Antibody recognition of a fungal COX assembly protein

The target was a mitochondrial COX assembly protein from Pezizomycotina, possibly a single domain of it. The site under study was almost entirely helical and presented a mixture of aliphatic, polar and charged side chains.

Target sequence: MHPHLHTEEVQKNCADVVAALEECHAHGFLWKVTGNCTDAKHKVNMCLRGIRLERTRQNREAAKEKRERIQKVWRELDENK

The binder was an antibody Fv, whose starting form had no reliably modelled position on the target.

Starting design: VH: EVQLQESGAELMKPGASVKISCKATGYTFDNKLMEWIKQRPGHSLEWIGEIYIEEGDAYYNEKVKGKVTFTADASSNTAYMQLSSLTSEDSAVYYCARDDKDDQYWGQGTTLTVSS VL: DIELTQSPATLSVTPGDSVSLSCRASQSVQVLLHWYQQKSHESPRLLIKYAADLESGIPSRFSGSGSGTDFTLSINSVETEDFGVYFCQQVAADPYTFGGGTKLDIK

Co-folded model of the target and the binder:
Amino acid sequence: MHPHLHTEEVQKNCADVVAALEECHAHGFLWKVTGNCTDAKHKVNMCLRGIRLERTRQNREAAKEKRERIQKVWRELDENK
Amino acid sequence: EVQLQESGAELMKPGASVKISCKATGYTFDNKLMEWIKQRPGHSLEWIGEIYIEEGDAYYNEKVKGKVTFTADASSNTAYMQLSSLTSEDSAVYYCARDDKDDQYWGQGTTLTVSS
Amino acid sequence: DIELTQSPATLSVTPGDSVSLSCRASQSVQVLLHWYQQKSHESPRLLIKYAADLESGIPSRFSGSGSGTDFTLSINSVETEDFGVYFCQQVAADPYTFGGGTKLDIK
């Protein structure tokens, strides 16, 4: 696990929705308490959850590729009869 | 609503291993992620890591590598945290926690005491 | 790791006082910072998400502000049930670190 990689993914993949929430907060307290930032908050929630799910998918793909390379080495050894 | 129930308090000797459980009951929207947090007496909260209960993929804070192992049983919606080679620094309250949609849920905490 | 520094460490107040608690991050976390309350022998309770978004069921006397590295939790007119420890947490980068906490004590 690498903290910098996760930070870069948020900045890269969720920057627009985080900035929109930040902009919504800048309208002030009364704007927030009347529910005007709820949609922006939800979009940030869903974006961050999406990054976590994609990280898991990528790790499974990397493990699959590693197993396939190991199996190829075993096949080459076996072909040596 | 979701409820997280942790296993009971543990009193352990140094060098032993212990396994703490966290069972989730109730409806969850779509997130099977369980997080683990440590709190030593008089100290702040420390994120230990997380596990995807369905897939079994676990991610750890680098500081606990080799100390902690996460496992899960998807059929019972239960996550487990095992601590090995216990020392007095492992004495703490251990929480499980879960985000689900817009809500956050915490277990009641498991107190682990490692006595010399 | 992103380090969060909370100040003051302890704040003694009388019910009815208004207070502000500080959390500073070692690098920008944008608005990806949460505030928690923890009472003695209880699990932490989420008060504020993303610096300023008050959670459902949390009294309106609580508010949060800030972005980047400097964040504030404010309590207008402290009530007796508000005494406890307050933690900030950043959720911008793994590991998701917590601040050292501010203890709110009754004077």
């Amino acid at each position: 696990m690498h903290p910098h990689l996760h930070t870069e993914e948020v900045q890269k993949n969720c920057a627009d929705v985080v900035a929109a929430l930040e902009e919504c907060h800048a309208h002030g307290f009364l704007w927030k308490v009347t529910g005007n930032c709820t949609d922006a908050k939800h979009k940030v929630n869903m974006c961050l959850r999406g990054i976590r799910l994609e990280r898991t998918r990528q790790n499974r793909e990397a493990a699959k590729e590693k197993r396939e390379r190991i199996q190829k080495v075993w096949r080459e050894l076996d072909e040596n009869k | 609503e979701v409820q997280l129930q942790e296993s009971g308090a543990e009193l352990m000797k140094p060098g032993a291993s212990v396994k703490i459980s966290c069972k989730a009951t109730g409806y969850t929207f779509d997130n099977k992620l369980m997080e683990w947090i440590k709190q030593r007496p008089g100290h702040s909260l420390e994120w230990i890591g997380e596990i995807y209960i369905e897939e079994g993929d676990a991610y750890y804070n680098e500081k606990v590598k080799g100390k902690v192992t996460f496992t899960a049983d998807a059929s019972s919606n239960t996550a487990y945290m095992q601590l090995s080679s216990l020392t007095s620094e492992d004495s703490a309250v251990y929480y499980c926690a879960r985000d689900d949609k817009d809500d956050q849920y915490w277990g009641q905490g498991t107190t682990l005491t490692v006595s010399s | 790791d992103i380090e969060l520094t909370q100040s003051p460490a302890t704040l003694s107040v009388t019910p009815g006082d208004s207070v502000s608690l500080s959390c500073r991050a070692s690098q920008s976390v944008q608005v990806l910072l949460h505030w928690y309350q923890q009472k003695s022998h209880e699990s932490p309770r989420l008060l504020i998400k993303y610096a300023a978004d008050l959670e459902s069921g949390i009294p309106s006397r609580f508010s949060g502000s800030g972005s980047g590295t400097d964040f504030t939790l404010s309590i207008n007119s402290v009530e007796t049930e508000d005494f406890g420890v307050y933690f900030c947490q950043q959720v911008a980068a793994d590991p998701y670190t917590f601040g050292g906490g501010t203890k709110l004590d009754i004077k």

All structures and effects on binding were computed, and none was tested by experiment. Numbering runs sequentially along each chain rather than by an antibody convention. Binder residues are marked heavy or light, and unmarked residues belong to the target. A script chose the substitutions, and each variant was compared with its parent, the best design up to that point.

1. Against the starting design, light Q30→L/V31→I was predicted to bind better. The Fv now adopted a defined pose, with both CDR-L1 substitutions at the interface: light L30 rested against V18, and light I31 against V18, L21 and E22. Aliphatic side chains can shield such a nonpolar patch from water without needing hydrogen-bond partners, which may have anchored the loop. The two contributions could not be separated, and the pair was kept in the new parent.

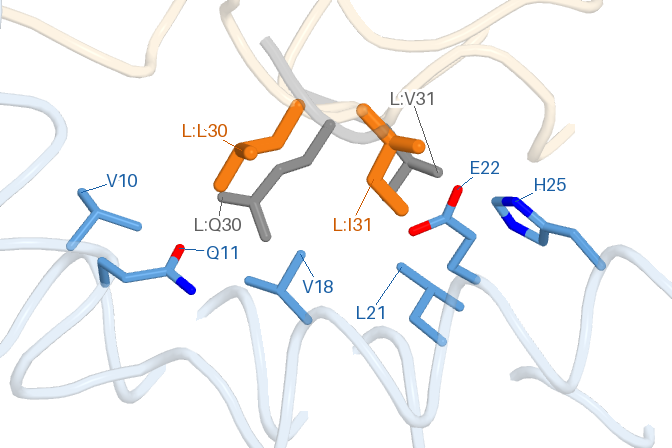
Light Q30→L/V31→I near V18, L21 and E22, with old side chains in gray, new ones in orange and target residues in blue. Each close-up shows one of several predicted models, with close polar atoms joined by dashes; a bond that most other predictions lack is treated as absent in the text.

2. For heavy K101→V with light Y50→G/Y96→F, the prediction was reduced binding. The model no longer settled on a dependable pose. In the parent, light Y50 of CDR-L2 had lain against L21, K41, V44, N45 and L48 and hydrogen-bonded to N45. Light Y96 of CDR-L3 had hydrogen-bonded to R55, while heavy K101 of CDR-H3 had only grazed H42 and N45. Removing the widely engaged ring of light Y50 was the likeliest cause, although the loss of the light Y96 hydroxyl could also have mattered. The parent was retained.

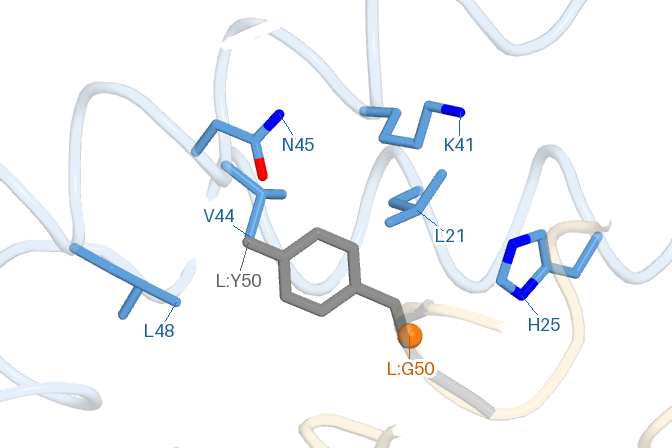
Light Y50→G, laid onto the parent's pose, with L21, K41, V44, N45 and L48.

3. When it came to heavy D100→G with light K49→L/Y50→F, modelled binding improved. Light F50 kept all the packing partners of the tyrosine but gave up the hydrogen bond to N45. In the framework, light K49 had brushed K41 and N45, whereas light L49 packed against K41, perhaps relieving a repulsion between lysines. Heavy G100 of CDR-H3 lightly touched R49, where the aspartate had made no lasting contact. Elsewhere, heavy E50 gained packing with R52 and light D94 with R55, while the heavy Y52 contact with T56 and the salt bridges from heavy E55 to R60 and light E55 to K41 disappeared. No single substitution could be credited, and all three were carried forward.

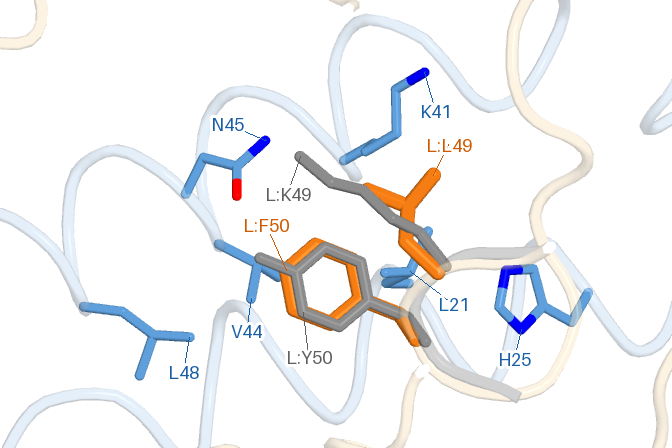
Light K49→L/Y50→F beside L21, K41, V44, N45 and L48.

4. The heavy Y59→E form was expected to grip the target about as tightly as the parent. The CDR-H2 tyrosine had leaned on R55 and N59, and the glutamate stayed against R55 while forming a hydrogen bond to N59. Heavy E55 recovered its salt bridge with R60, but light L49 lost K41 and light A93 lost T7. Gains and losses apparently balanced, and the substitution was not adopted.

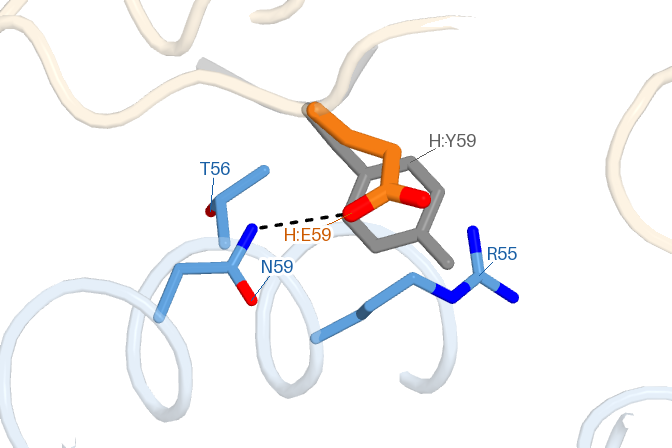
Heavy Y59→E next to R55, T56 and N59.

5. Relative to the parent, heavy Y52→D was a predicted improvement. Both the old and the new CDR-H2 side chain touched L53, and the only other change was the loss of packing between light D94 and R55, so the contacts did not explain the gain. A small acidic residue may simply have fitted more easily than a ring beside this arginine-rich helix. The variant became the parent.

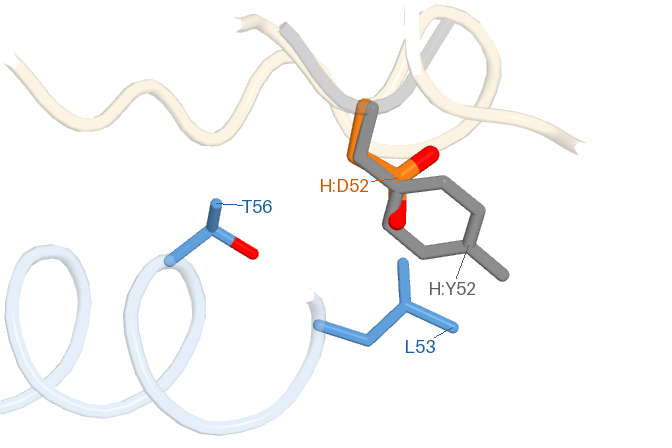
Heavy Y52→D alongside L53 and T56.

6. For light F50→Y, the calculation indicated essentially no effect on binding. The restored hydroxyl hydrogen-bonded to N45 again, and the ring still met L21, K41, V44, N45 and L48. A hydrogen bond at an interface replaces bonds to water and can therefore yield little net benefit. The result also suggested that the gain in variant 3 had come from its other substitutions. Phenylalanine stayed.

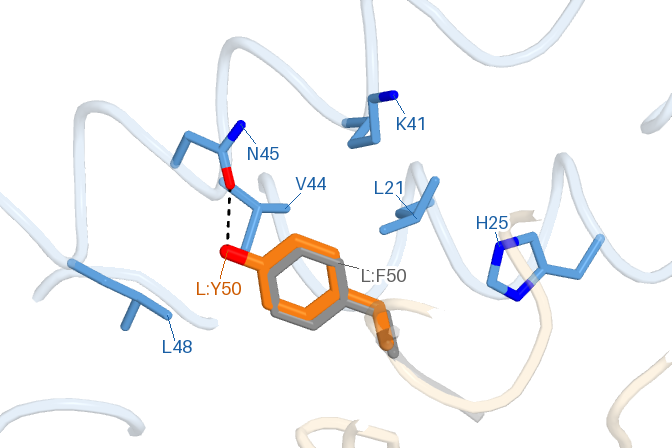
Light F50→Y among L21, K41, V44, N45 and L48.

7. With light F50→L/A93→Q/D94→Y, computed binding weakened. Light L50 reached only L21 and V44, leaving K41, N45 and L48. In CDR-L3, light Q93 turned a glancing contact with T7 into a hydrogen bond and lay against H6. Light Y94 touched H6, R52 and R55 and made a backbone hydrogen bond to H6, but forfeited the aspartate's salt bridge with R55. Heavy D57 gained R57, while light L30 lost V18 and light S67 its hydrogen bond to E22. The new contacts seemingly could not repay the missing ring and ion pair, though the blame could not be apportioned. The parent stood.

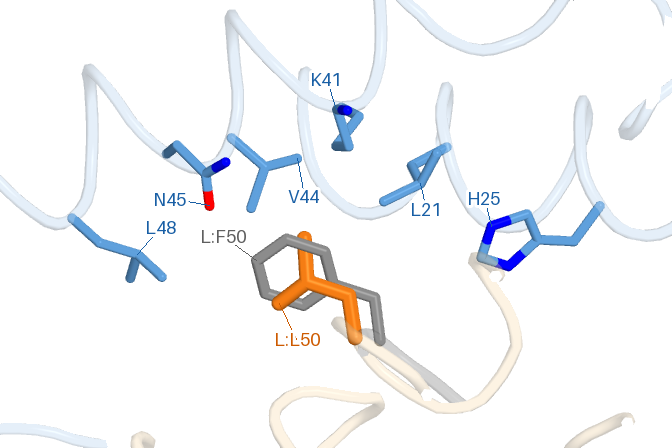
Light F50→L with L21, K41, V44, N45 and L48 around it.

8. The light L30→F form was predicted to hold the target about as firmly as the parent. The phenylalanine lay against Q11 instead of V18, and hydrogen bonds from the light A52 backbone to K32 and from light S67 to E22 were lost. This CDR-L1 position thus seemed to tolerate a larger hydrophobic group without profiting from it, and leucine was kept.

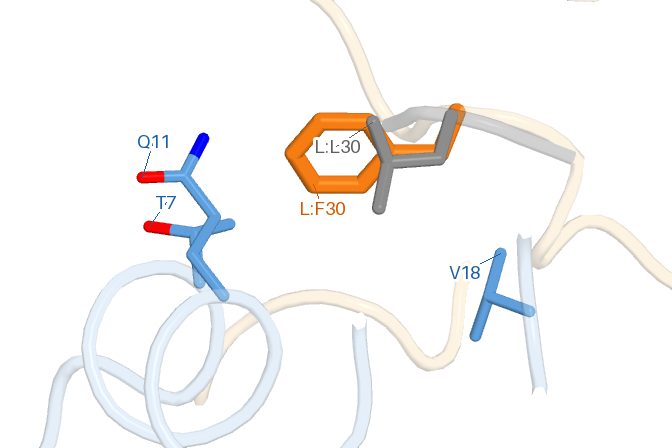
Light L30→F near T7, Q11 and V18.

9. Compared with the parent, heavy Y59→D was modelled as the better binder. The tyrosine had packed against R55 and N59 and, in this parent, hydrogen-bonded to H6. The aspartate kept R55 and hydrogen-bonded to N59, while heavy D30 gained a salt bridge with R49 and light D94 regained packing with R55. Glutamate had made the same direct contacts in an earlier parent without benefit, so charge alone was an insufficient explanation. The shorter side chain may have let neighbouring loops seat more favorably. This substitution was carried forward.

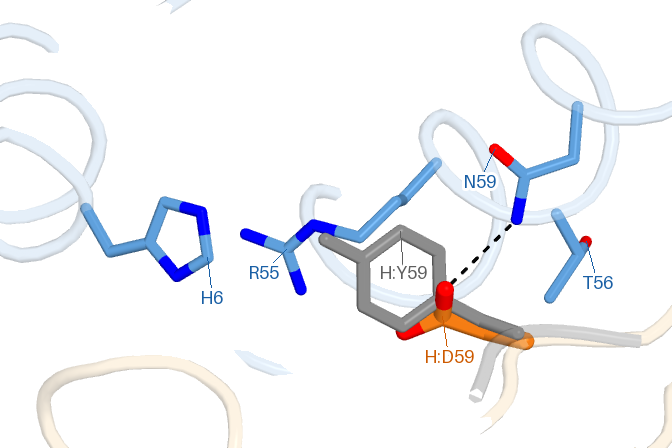
Heavy Y59→D with H6, R55, T56 and N59.

10. For heavy L33→F with light D53→P, the forecast was reduced binding. Heavy F33 in CDR-H1 kept the leucine's contacts with R52 and L53 and added T56, but heavy D52 lost L53. In CDR-L2, light D53 had hydrogen-bonded to H25 and rested against H25 and K41, whereas the proline touched only K32. The backbone hydrogen bond from light A52 to K32 also vanished. Crowding by the ring, distortion of the loop by proline, or both could have been responsible. Neither substitution was kept.

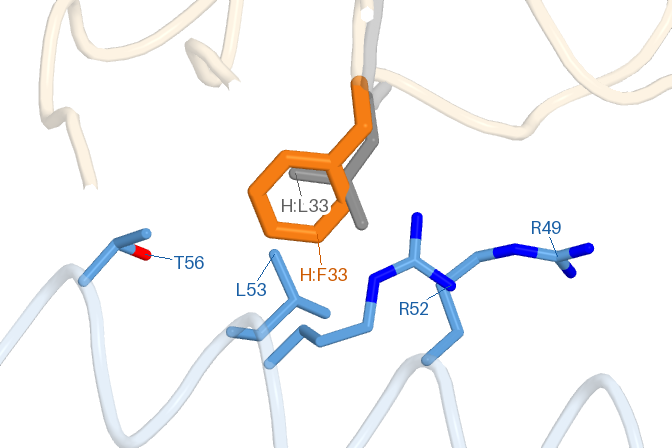
Heavy L33→F facing R49, R52, L53 and T56.

11. As for heavy D59→Y with light Y96→L, predicted binding declined. Heavy Y59 packed against R55 and N59 without the aspartate's hydrogen bond. Light Y96 had lain along R52 and hydrogen-bonded to R55, but the leucine scarcely reached R52. Since the heavy-chain substitution reversed the gain of variant 9, the cost of losing the light-chain tyrosine remained uncertain. The parent was unchanged.

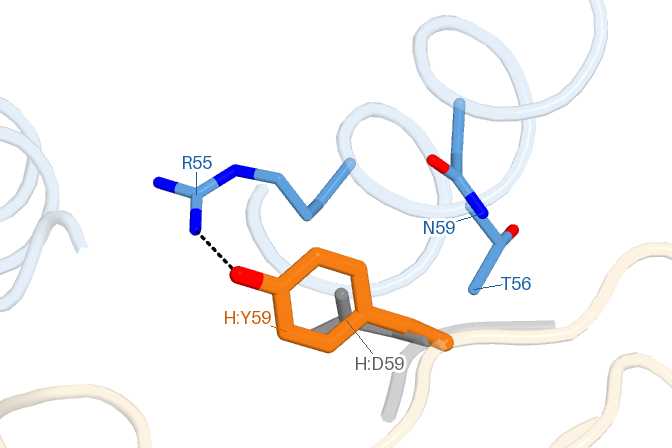
Heavy D59→Y close to R55, T56 and N59.

12. The heavy N31→K/D57→S form was computed to grip the target about as well as the parent. Heavy N31 of CDR-H1 had touched and hydrogen-bonded to R49, whereas the lysine found no steady partner. Heavy S57 of CDR-H2 remained against T56 and R60 but lacked the salt bridge to R60. New salt bridges from heavy E55 to R60 and heavy D99 to R52, with a contact between heavy F29 and M46, may have compensated. The variant was not taken up.

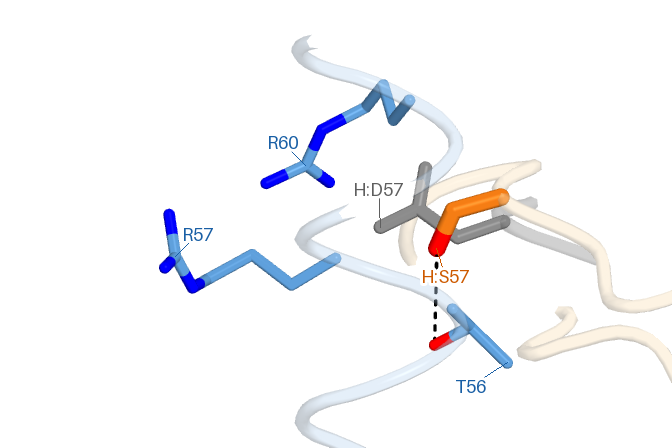
Heavy D57→S beside T56, R57 and R60.

13. Set against the parent, heavy N31→D with light L30→F/L32→Y was predicted to be far worse. No trustworthy pose remained. In the parent, heavy N31 had engaged R49, light L30 had touched V18, and light L32 of CDR-L1 had met L48. Light L30→F had been tolerated alone, so suspicion fell on the other substitutions or on the combination. A bulky tyrosine might have disrupted the leucine-to-leucine contact, but this was not isolated. The variant was set aside.

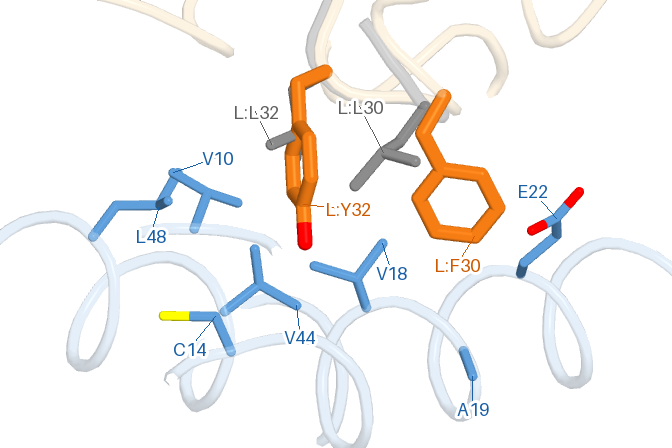
Light L30→F/L32→Y, laid onto the parent's pose, with V10, V18, V44 and L48.

14. For heavy D52→W, the model indicated reduced binding. The indole extended beyond L53 to R49 and T56, hydrogen-bonding to the latter, and light Y96 gained a hydrogen bond to R52. However, heavy N31 lost its hydrogen bond to R49 and heavy L33 lost L53. As tyrosine had also fared worse than aspartate here, a large ring appeared to suit this position poorly, in this case perhaps by displacing CDR-H1. Aspartate was retained.

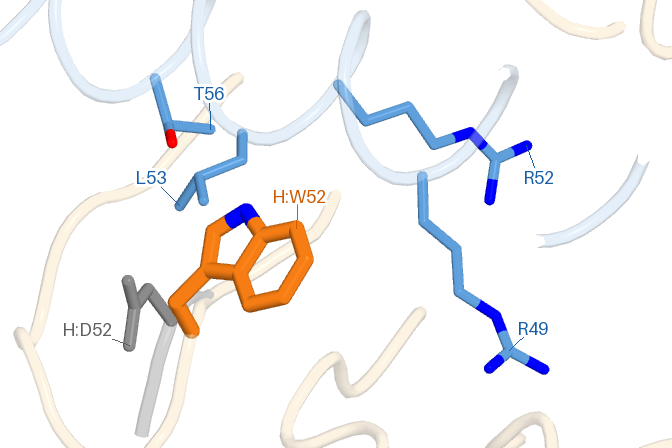
Heavy D52→W against R49, R52, L53 and T56.

15. In the case of heavy L33→D, modelled binding became far worse. The aspartate formed salt bridges with R49 and R52 in place of the leucine's packing against R52 and L53. Meanwhile heavy D30 lost its salt bridge with R49, heavy E35 lost its own with R52, and heavy N31 no longer packed against R49. The new charge probably competed for arginines that already had partners, while sacrificing a nonpolar contact. Leucine remained.

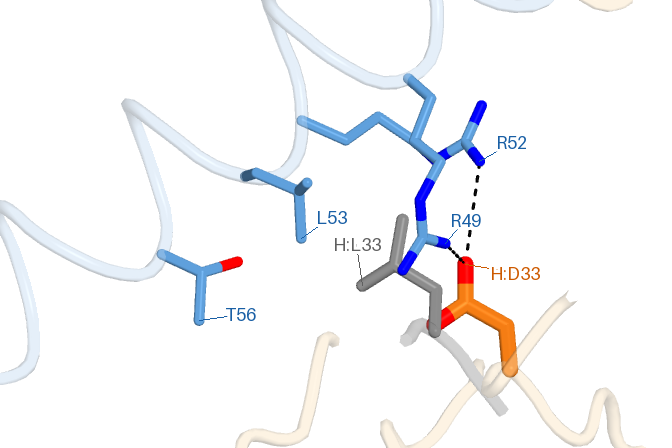
Heavy L33→D amid R49, R52, L53 and T56.

The best design overall was variant 9, carrying heavy Y52→D/Y59→D/D100→G and light Q30→L/V31→I/K49→L/Y50→F. It was predicted to bind far better than the starting design, with moderate confidence in the modelled interface.

Final design: VH: EVQLQESGAELMKPGASVKISCKATGYTFDNKLMEWIKQRPGHSLEWIGEIDIEEGDADYNEKVKGKVTFTADASSNTAYMQLSSLTSEDSAVYYCARDGKDDQYWGQGTTLTVSS VL: DIELTQSPATLSVTPGDSVSLSCRASQSVLILLHWYQQKSHESPRLLILFAADLESGIPSRFSGSGSGTDFTLSINSVETEDFGVYFCQQVAADPYTFGGGTKLDIK

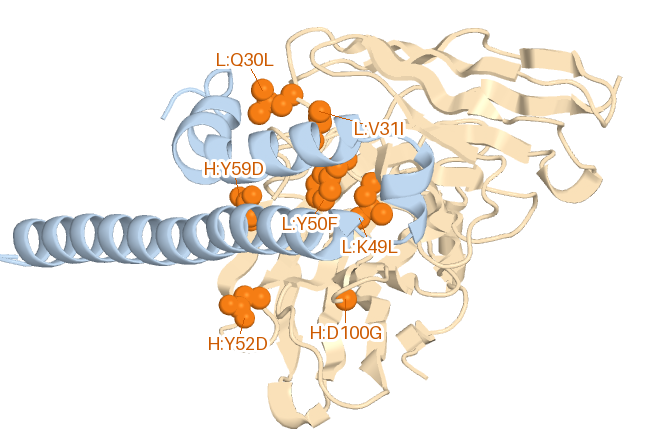
The final complex, with the target in pale blue, the binder in pale orange and side chains that differ from the start as orange spheres.

The predictions favored a binder that served two kinds of surface. The nonpolar patch of V18, L21, V44 and L48 was best covered by hydrophobic residues at light 30, 31 and 32 and an aromatic ring at light 50, whose hydroxyl was optional. The arginine-rich stretch was met by acids, with heavy D30 at R49, heavy E35 and E50 at R52, light D94 at R55, and a seemingly replaceable heavy D57 at R60. Light Y96 also engaged R52 and R55. Short aspartates were preferred at heavy 52 and 59, and leucine at heavy 33 against R52 and L53. The predictions disfavored large rings at heavy 52, an extra charge at heavy 33 and, on the evidence of combined substitutions only, removal of the ring at light 50. Added contacts did not necessarily help when they came at the expense of existing ones.